Interviewer: The target is a transcriptional regulator from unclassified Microbacterium.

Target sequence: MSRAESTDPVARLNDTFAPSVAFGLMAVLNDGADLEVETLRRIFPGDADGLRDAIRRLEAQRFVVVDRRLLRATGGDWVRTTPKGRAAFAAHLAALREIAWADEG

Starting minibinder: MKLSKEERRELYEMIKELGRRVLEKYPDEPPPVRKLKEGDFDVDDDRELDLVIQLLYVLFEEHPEFREAYLEVFKKYFA

Structure prediction before any mutation:
Amino acid sequence: MSRAESTDPVARLNDTFAPSVAFGLMAVLNDGADLEVETLRRIFPGDADGLRDAIRRLEAQRFVVVDRRLLRATGGDWVRTTPKGRAAFAAHLAALREIAWADEG
Amino acid sequence: MKLSKEERRELYEMIKELGRRVLEKYPDEPPPVRKLKEGDFDVDDDRELDLVIQLLYVLFEEHPEFREAYLEVFKKYFA
Repeated sequence: MSRAESTDPVARLNDTFAPSVAFGLMAVLNDGADLEVETLRRIFPGDADGLRDAIRRLEAQRFVVVDRRLLRATGGDWVRTTPKGRAAFAAHLAALREIAWADEG
Repeated sequence: MKLSKEERRELYEMIKELGRRVLEKYPDEPPPVRKLKEGDFDVDDDRELDLVIQLLYVLFEEHPEFREAYLEVFKKYFA
């Protein structure tokens, strides 16, 4: 069912970023960085499968682009955010800030 | 993602200490920071822990002087 039309900031959180690695990827790529997957593996060393799944999850939503044309056979892929992904992440962060300030009364 | 029981315990103590340091310097921080200081979160619940990590990222943006402490939590969580 729908998330109550975004009246609650928790409901406005984007489930695409719920997996922690997916959030982390957007956080490190947020400024428009274009990073090689091998670099991302060094940043997120503990779970290579989780990293791959997070990249695929973000790509499926068109939040990132994976450029595979230069190094298809070797895994020298590069990842960068899209305008849609940056907007979605910004909205997610805005909802987090509302949660942080919700009980200030 | 798949943290050992010991790693979760270490994260729990690190996050509590970070919350304590933030509230000591900024006593007017919102209720979630107080919950971090008090350890009022389930470090064994992956969804709740993920939200806590995301909240720490937002707090780091507002208080960059805690960058090193936040990065240590971040590294432990993603190790």

Designer: Every structure and effect here comes from a computed prediction of the interface, not from measurement.

Interviewer: Do the binder mutations D to S at position 50, L to K at 51, Q to D at 54 and E to L at 61 improve affinity?

Designer: No, predicted affinity drops, so the start remains the working design. Binder Q54 hydrogen bonds to target H92 and the F17 backbone, while E61 forms a salt bridge with target R97. Losing these may hurt, but the variant cannot be placed reliably.

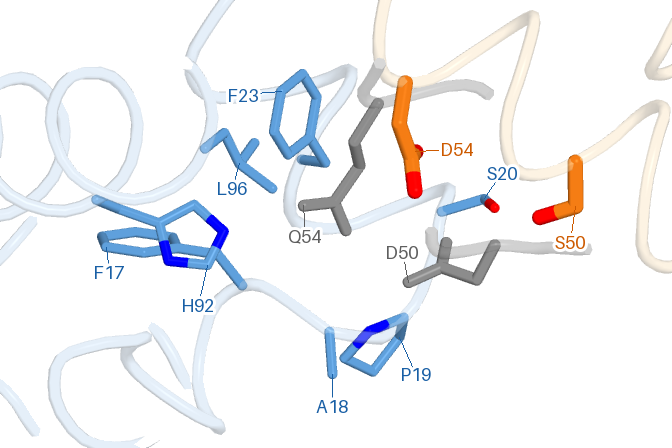
Q to D at 54 and D to S at 50 near target S20 and H92, with old side chains gray, new ones orange and target residues blue. Here and below, any dashes link polar atoms that lie close in one sampled model; the description keeps to bonds found in a majority of the models.

Interviewer: I'm considering K to R at position 35, L to F at 36, E to D at 62 and F to Y at 78. Better or worse?

Designer: Far better in predicted binding; this becomes the working design. Y78 still rests against target F44 and now hydrogen bonds to the S20 and G24 backbones, instead of G46. D62 keeps the bridge to target R97, and positions 35 and 36 make no lasting contact. Binder Y57 gains a hydrogen bond to target N30, and F74 reaches target V28. The added hydroxyl is a plausible cause, though not isolated.

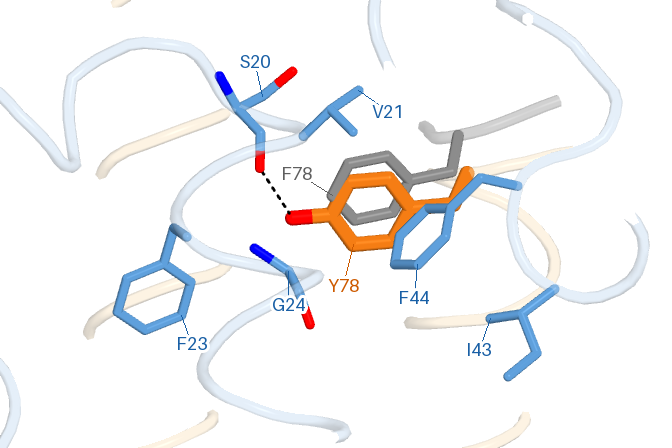
F to Y at 78, beside target S20, G24 and F44.

Interviewer: Briefly: P to V at position 30, Y to F at 57, F to A at 74, A to V at 79, and binding?

Designer: Greatly impaired, as modelled. Position 57 loses its bond to target N30, alanine cannot replace the ring lying against target G24, V28 and F44, and position 30 loosens from target W101. Any of these could contribute.

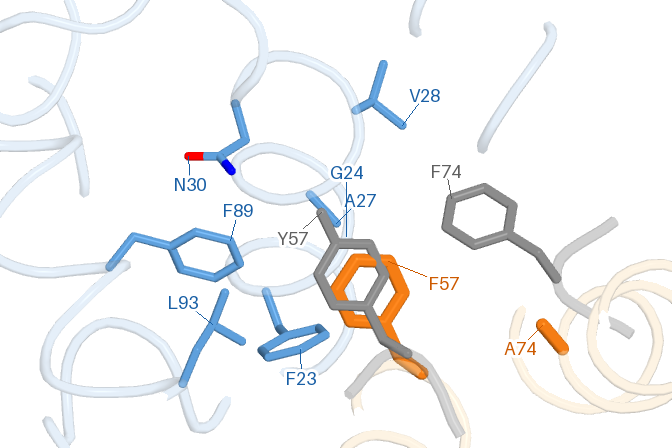
Y to F at 57 and F to A at 74, near target V28 and N30.

Interviewer: Does affinity improve with P to Y at position 30, D to S at 50, Q to I at 54 and F to Y at 74?

Designer: No, predicted affinity falls sharply. Isoleucine cannot make glutamine's hydrogen bond to target H92, but without a dependable structure I can't apportion blame.

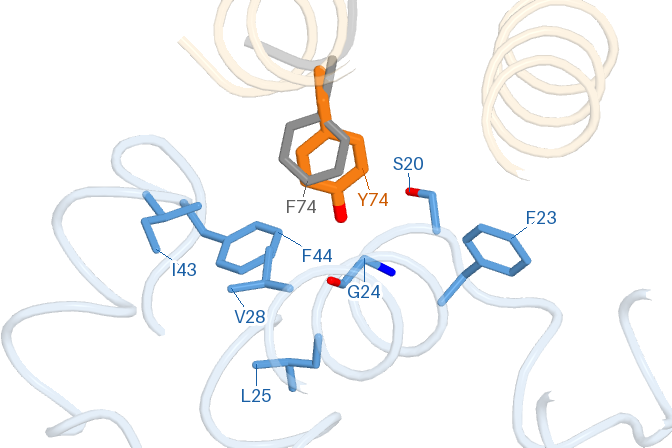
F to Y at 74, near target G24, V28 and F44.

Interviewer: Would F to L at position 74 with Y to L at 78 bind better or worse?

Designer: Much worse, by prediction. L74 only grazes target F44. L78 still packs there but lacks the bonds to the target's S20 and G24 backbones. Hydrophobicity alone seems insufficient for this patch.

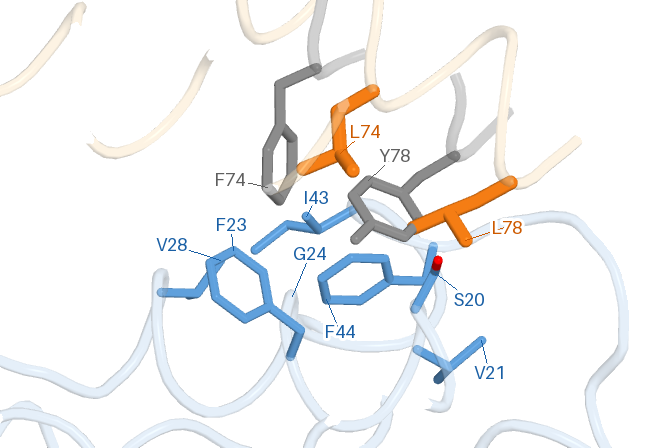
F to L at 74 and Y to L at 78, near target S20, G24 and F44.

Interviewer: Briefly: F to Y at position 74 alone?

Designer: It impairs predicted binding. The ring loses its steady target contacts, and binder Y57 and Y78 lose their bonds to target N30 and G24, respectively. A hydroxyl probably fits poorly in this nonpolar spot.

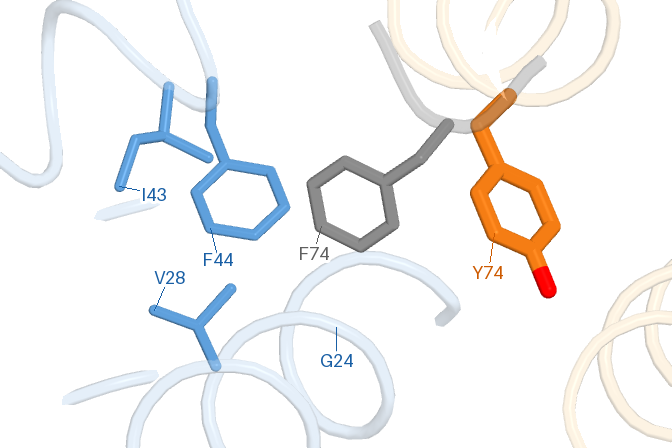
F to Y at 74, beside target V28, I43 and F44.

Interviewer: Does F to L at position 74 alone improve affinity?

Designer: No, computed affinity drops steeply. Leucine merely brushes target V28, where phenylalanine covers G24, V28 and F44. Together with the tyrosine trial, this suggests a need for a broad, wholly nonpolar ring.

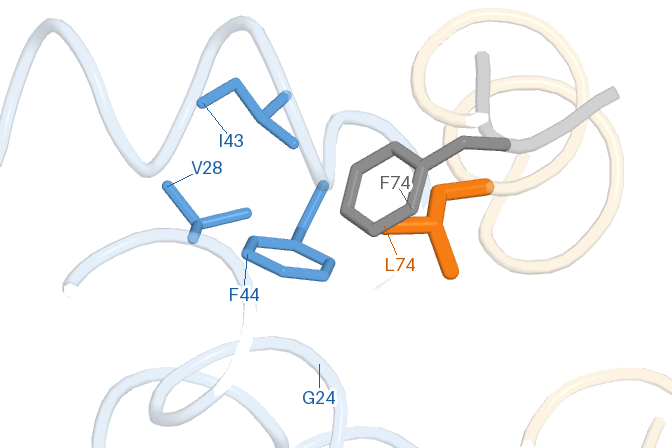
F to L at 74, beside target G24, V28 and F44.

Interviewer: Suppose I order L to T at position 55, Y to V at 57, V to F at 58 and Y to F at 78. Better or worse?

Designer: Far worse in the prediction, with no trustworthy binding arrangement. Binder L55, Y57 and V58 cover a hydrophobic surface including target F23, L93 and L96. Reshaping all three may spoil that fit, and position 78 also loses its hydroxyl.

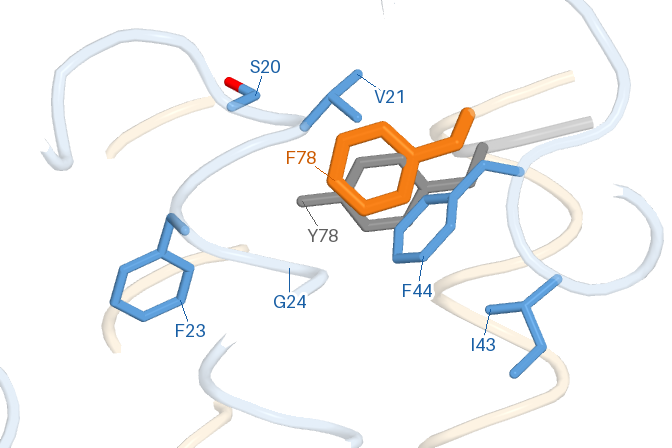
Y to F at 78, near target S20, G24 and F44.

Interviewer: Briefly: Q to L at position 54 with E to W at 61?

Designer: Predicted binding suffers badly. Hydrophobic side chains replace the polar partners of target H92 and R97. That may explain it, though the new contacts are too uncertain to describe.

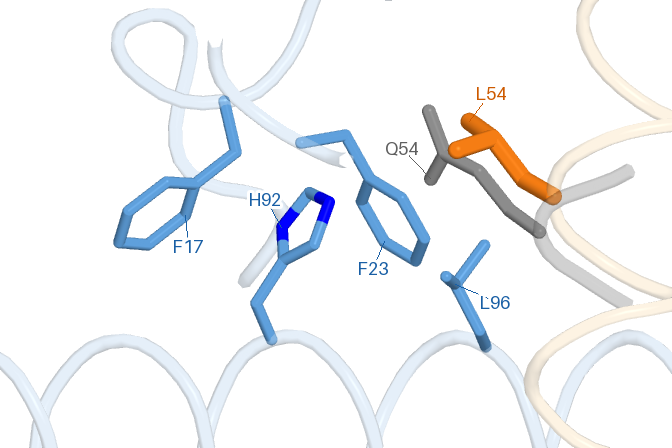
Q to L at 54, near target F23, H92 and L96.

Interviewer: Does P to R at position 32 improve affinity?

Designer: Yes, predicted affinity improves, and R32 joins the working design. It keeps proline's packing against target A100 and adds a hydrogen bond between their backbones. Proline has no amide hydrogen to donate, so the gain may owe more to backbone chemistry than to charge. Binder P30 also settles against target A100, and P31 against target W101.

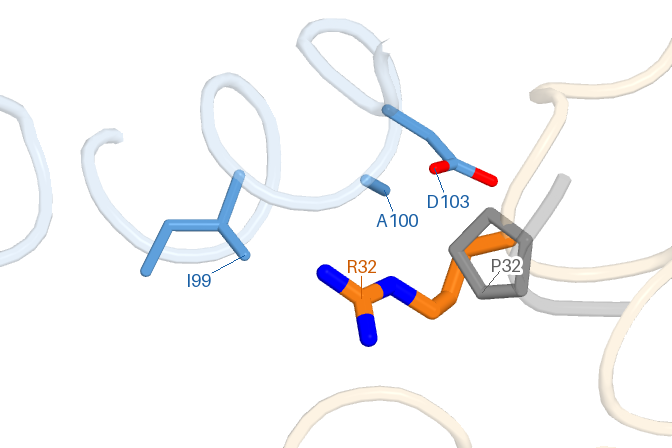
P to R at 32, beside target A100 and D103.

Interviewer: Is Y to H at position 78 better or worse than that working design?

Designer: Worse; modelled binding drops. Histidine still bonds to target S20 and touches V21 and F44, but loses G24. The shorter side chain apparently cannot span the site.

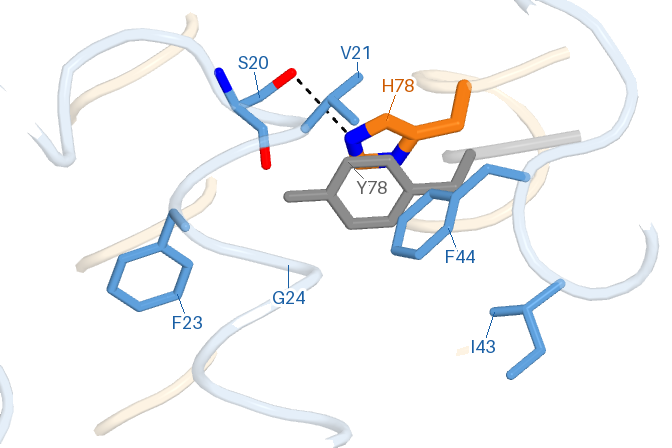
Y to H at 78, near target S20, G24 and F44.

Interviewer: Briefly: Q to E at position 54 with F to L at 74?

Designer: A large predicted loss. E54 retains the contacts with target F23, H92 and L96, whereas L74 disengages and binder Y78 loses target G24. Leucine was damaging alone, so this says little about glutamate.

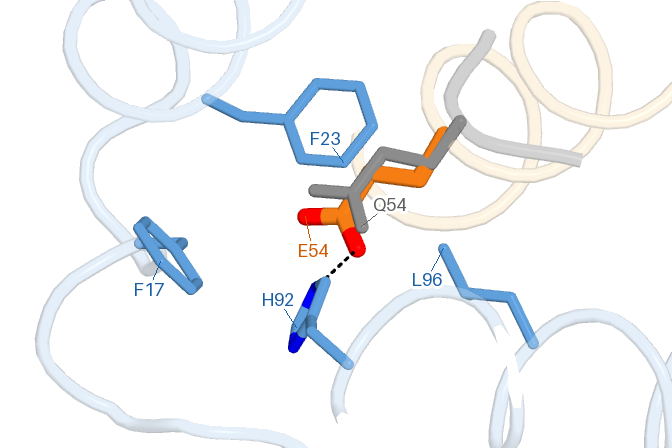
Q to E at 54, near target F23, H92 and L96.

Interviewer: Do Q to V at position 54 and A to H at 79 improve affinity?

Designer: No, expected affinity falls greatly, and the binder's placement is uncertain. A79 only skims target P45 and G46, so I suspect valine, which cannot bond to target H92, but the mutations aren't separated.

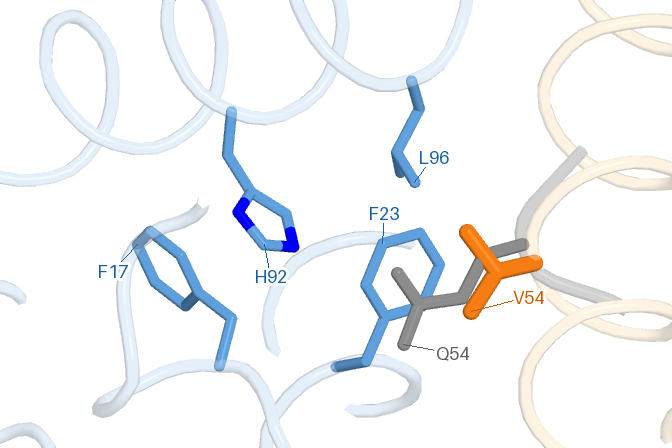
Q to V at 54, near target F17, F23 and H92.

Interviewer: I'm weighing P to A at position 30, R to I at 35, Y to T at 57 and D to E at 62. Better or worse?

Designer: Much worse, as computed. Position 30 leaves target A100 and W101, and isoleucine forfeits the salt bridge that R35 by now makes with target D103. T57 keeps only target F23 from tyrosine's broad footprint. E62 still pairs with target R97, making it a less likely culprit.

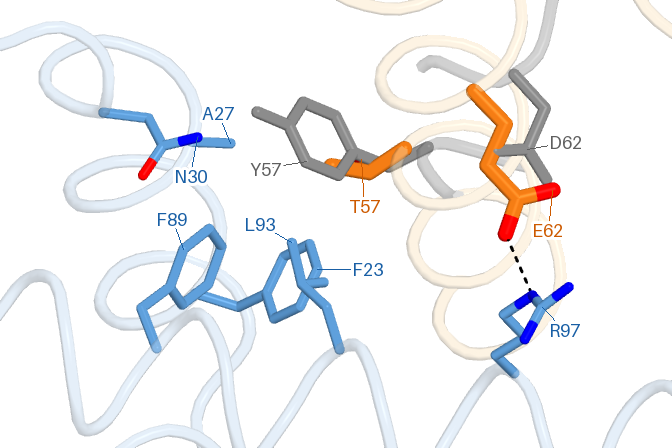
Y to T at 57 and D to E at 62, near target F23, N30 and R97.

Interviewer: Briefly: E to V at position 29 with D to N at 50?

Designer: They improve predicted binding, and both enter the working design. Position 29 just brushes target W101 either way. N50 stays against target S20 and adds a bond to the A18 backbone, while binder Q54 regains its bond to the target's F17 backbone. Asparagine's side chain can donate a hydrogen bond where aspartate's cannot, which may help, though valine could contribute too.

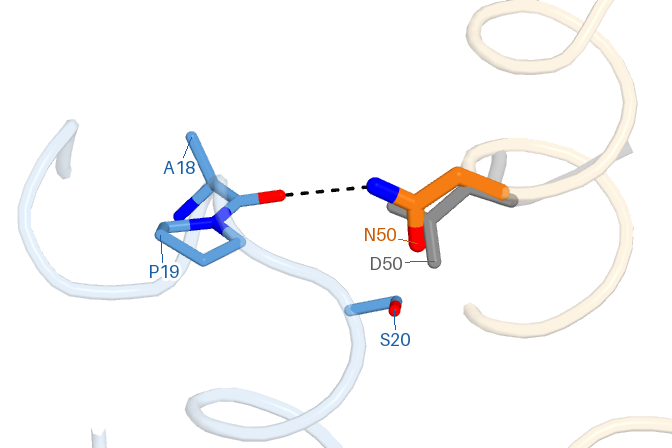
D to N at 50, beside target A18, P19 and S20.

Interviewer: Does affinity improve with L to M at position 51 and Y to F at 77?

Designer: No, predicted affinity is about the same, so neither is kept. Position 51 remains at the fringe near target L96, and either ring at 77 rests on target S20, suggesting this hydroxyl is dispensable.

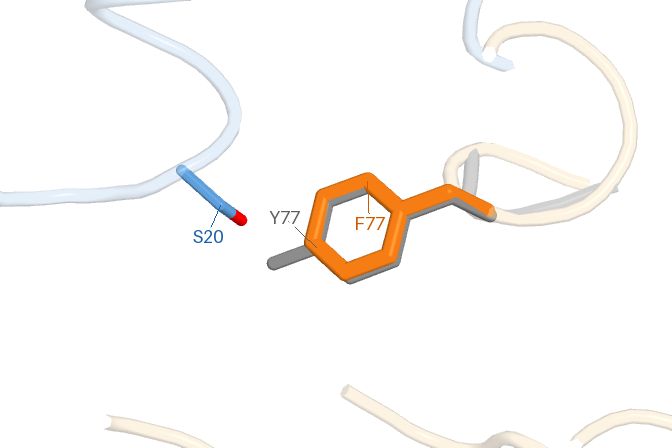
Y to F at 77, beside target S20.

Interviewer: Would P to E at position 31 bind better or worse?

Designer: Worse; predicted binding drops. Position 31 trades target W101 for E104, and target A100 loses its packing with binder P30 and its backbone bond with binder R32. Proline's rigidity may hold this segment in register.

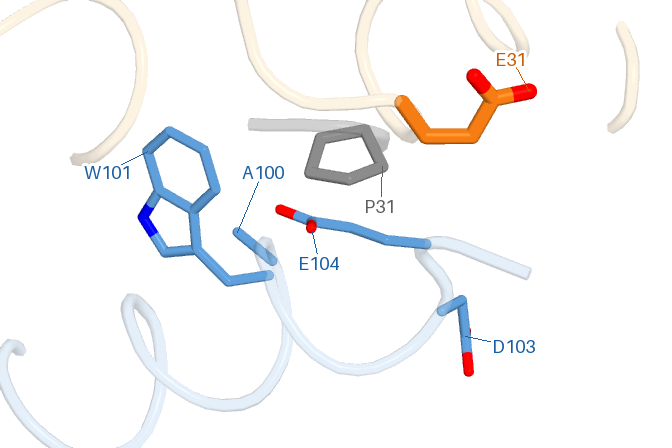
P to E at 31, near target A100, W101 and E104.

Interviewer: Which design is best overall?

Designer: The working design carrying E to V at position 29, P to R at 32, K to R at 35, L to F at 36, D to N at 50, E to D at 62 and F to Y at 78. It is predicted to bind far better than the start, with a confidently modelled interface.

Final sequence: MKLSKEERRELYEMIKELGRRVLEKYPDVPPRVRRFKEGDFDVDDDRELNLVIQLLYVLFEDHPEFREAYLEVFKKYYA

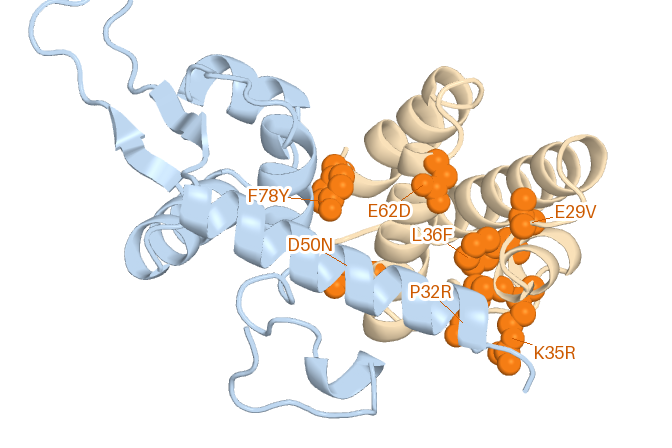
The final complex, with the target pale blue, the binder pale orange and side chains that differ from the start as orange spheres.

Interviewer: What does this target want from a binder?

Designer: The predictions most clearly favor two aromatics by target G24 and F44: phenylalanine at 74 for nonpolar packing, and tyrosine at 78 to reach the target's backbone. They also favor proline at 31 against target W101, and arginine over proline at 32 beside target A100.

With less certainty, since these changed in groups, they favor amides at 50 and 54 for the target's A18 backbone and H92, and tyrosine at 57 spanning target F23 and N30. Aliphatic residues at 55 and 58 cover target L96, acids at 61 and 62 meet target R97, and arginines at 32 and 35 meet target D103.

They disfavor leucine or tyrosine at 74, histidine at 78 and glutamate at 31, along with every combination tried that makes 54 hydrophobic or removes tyrosine from 57.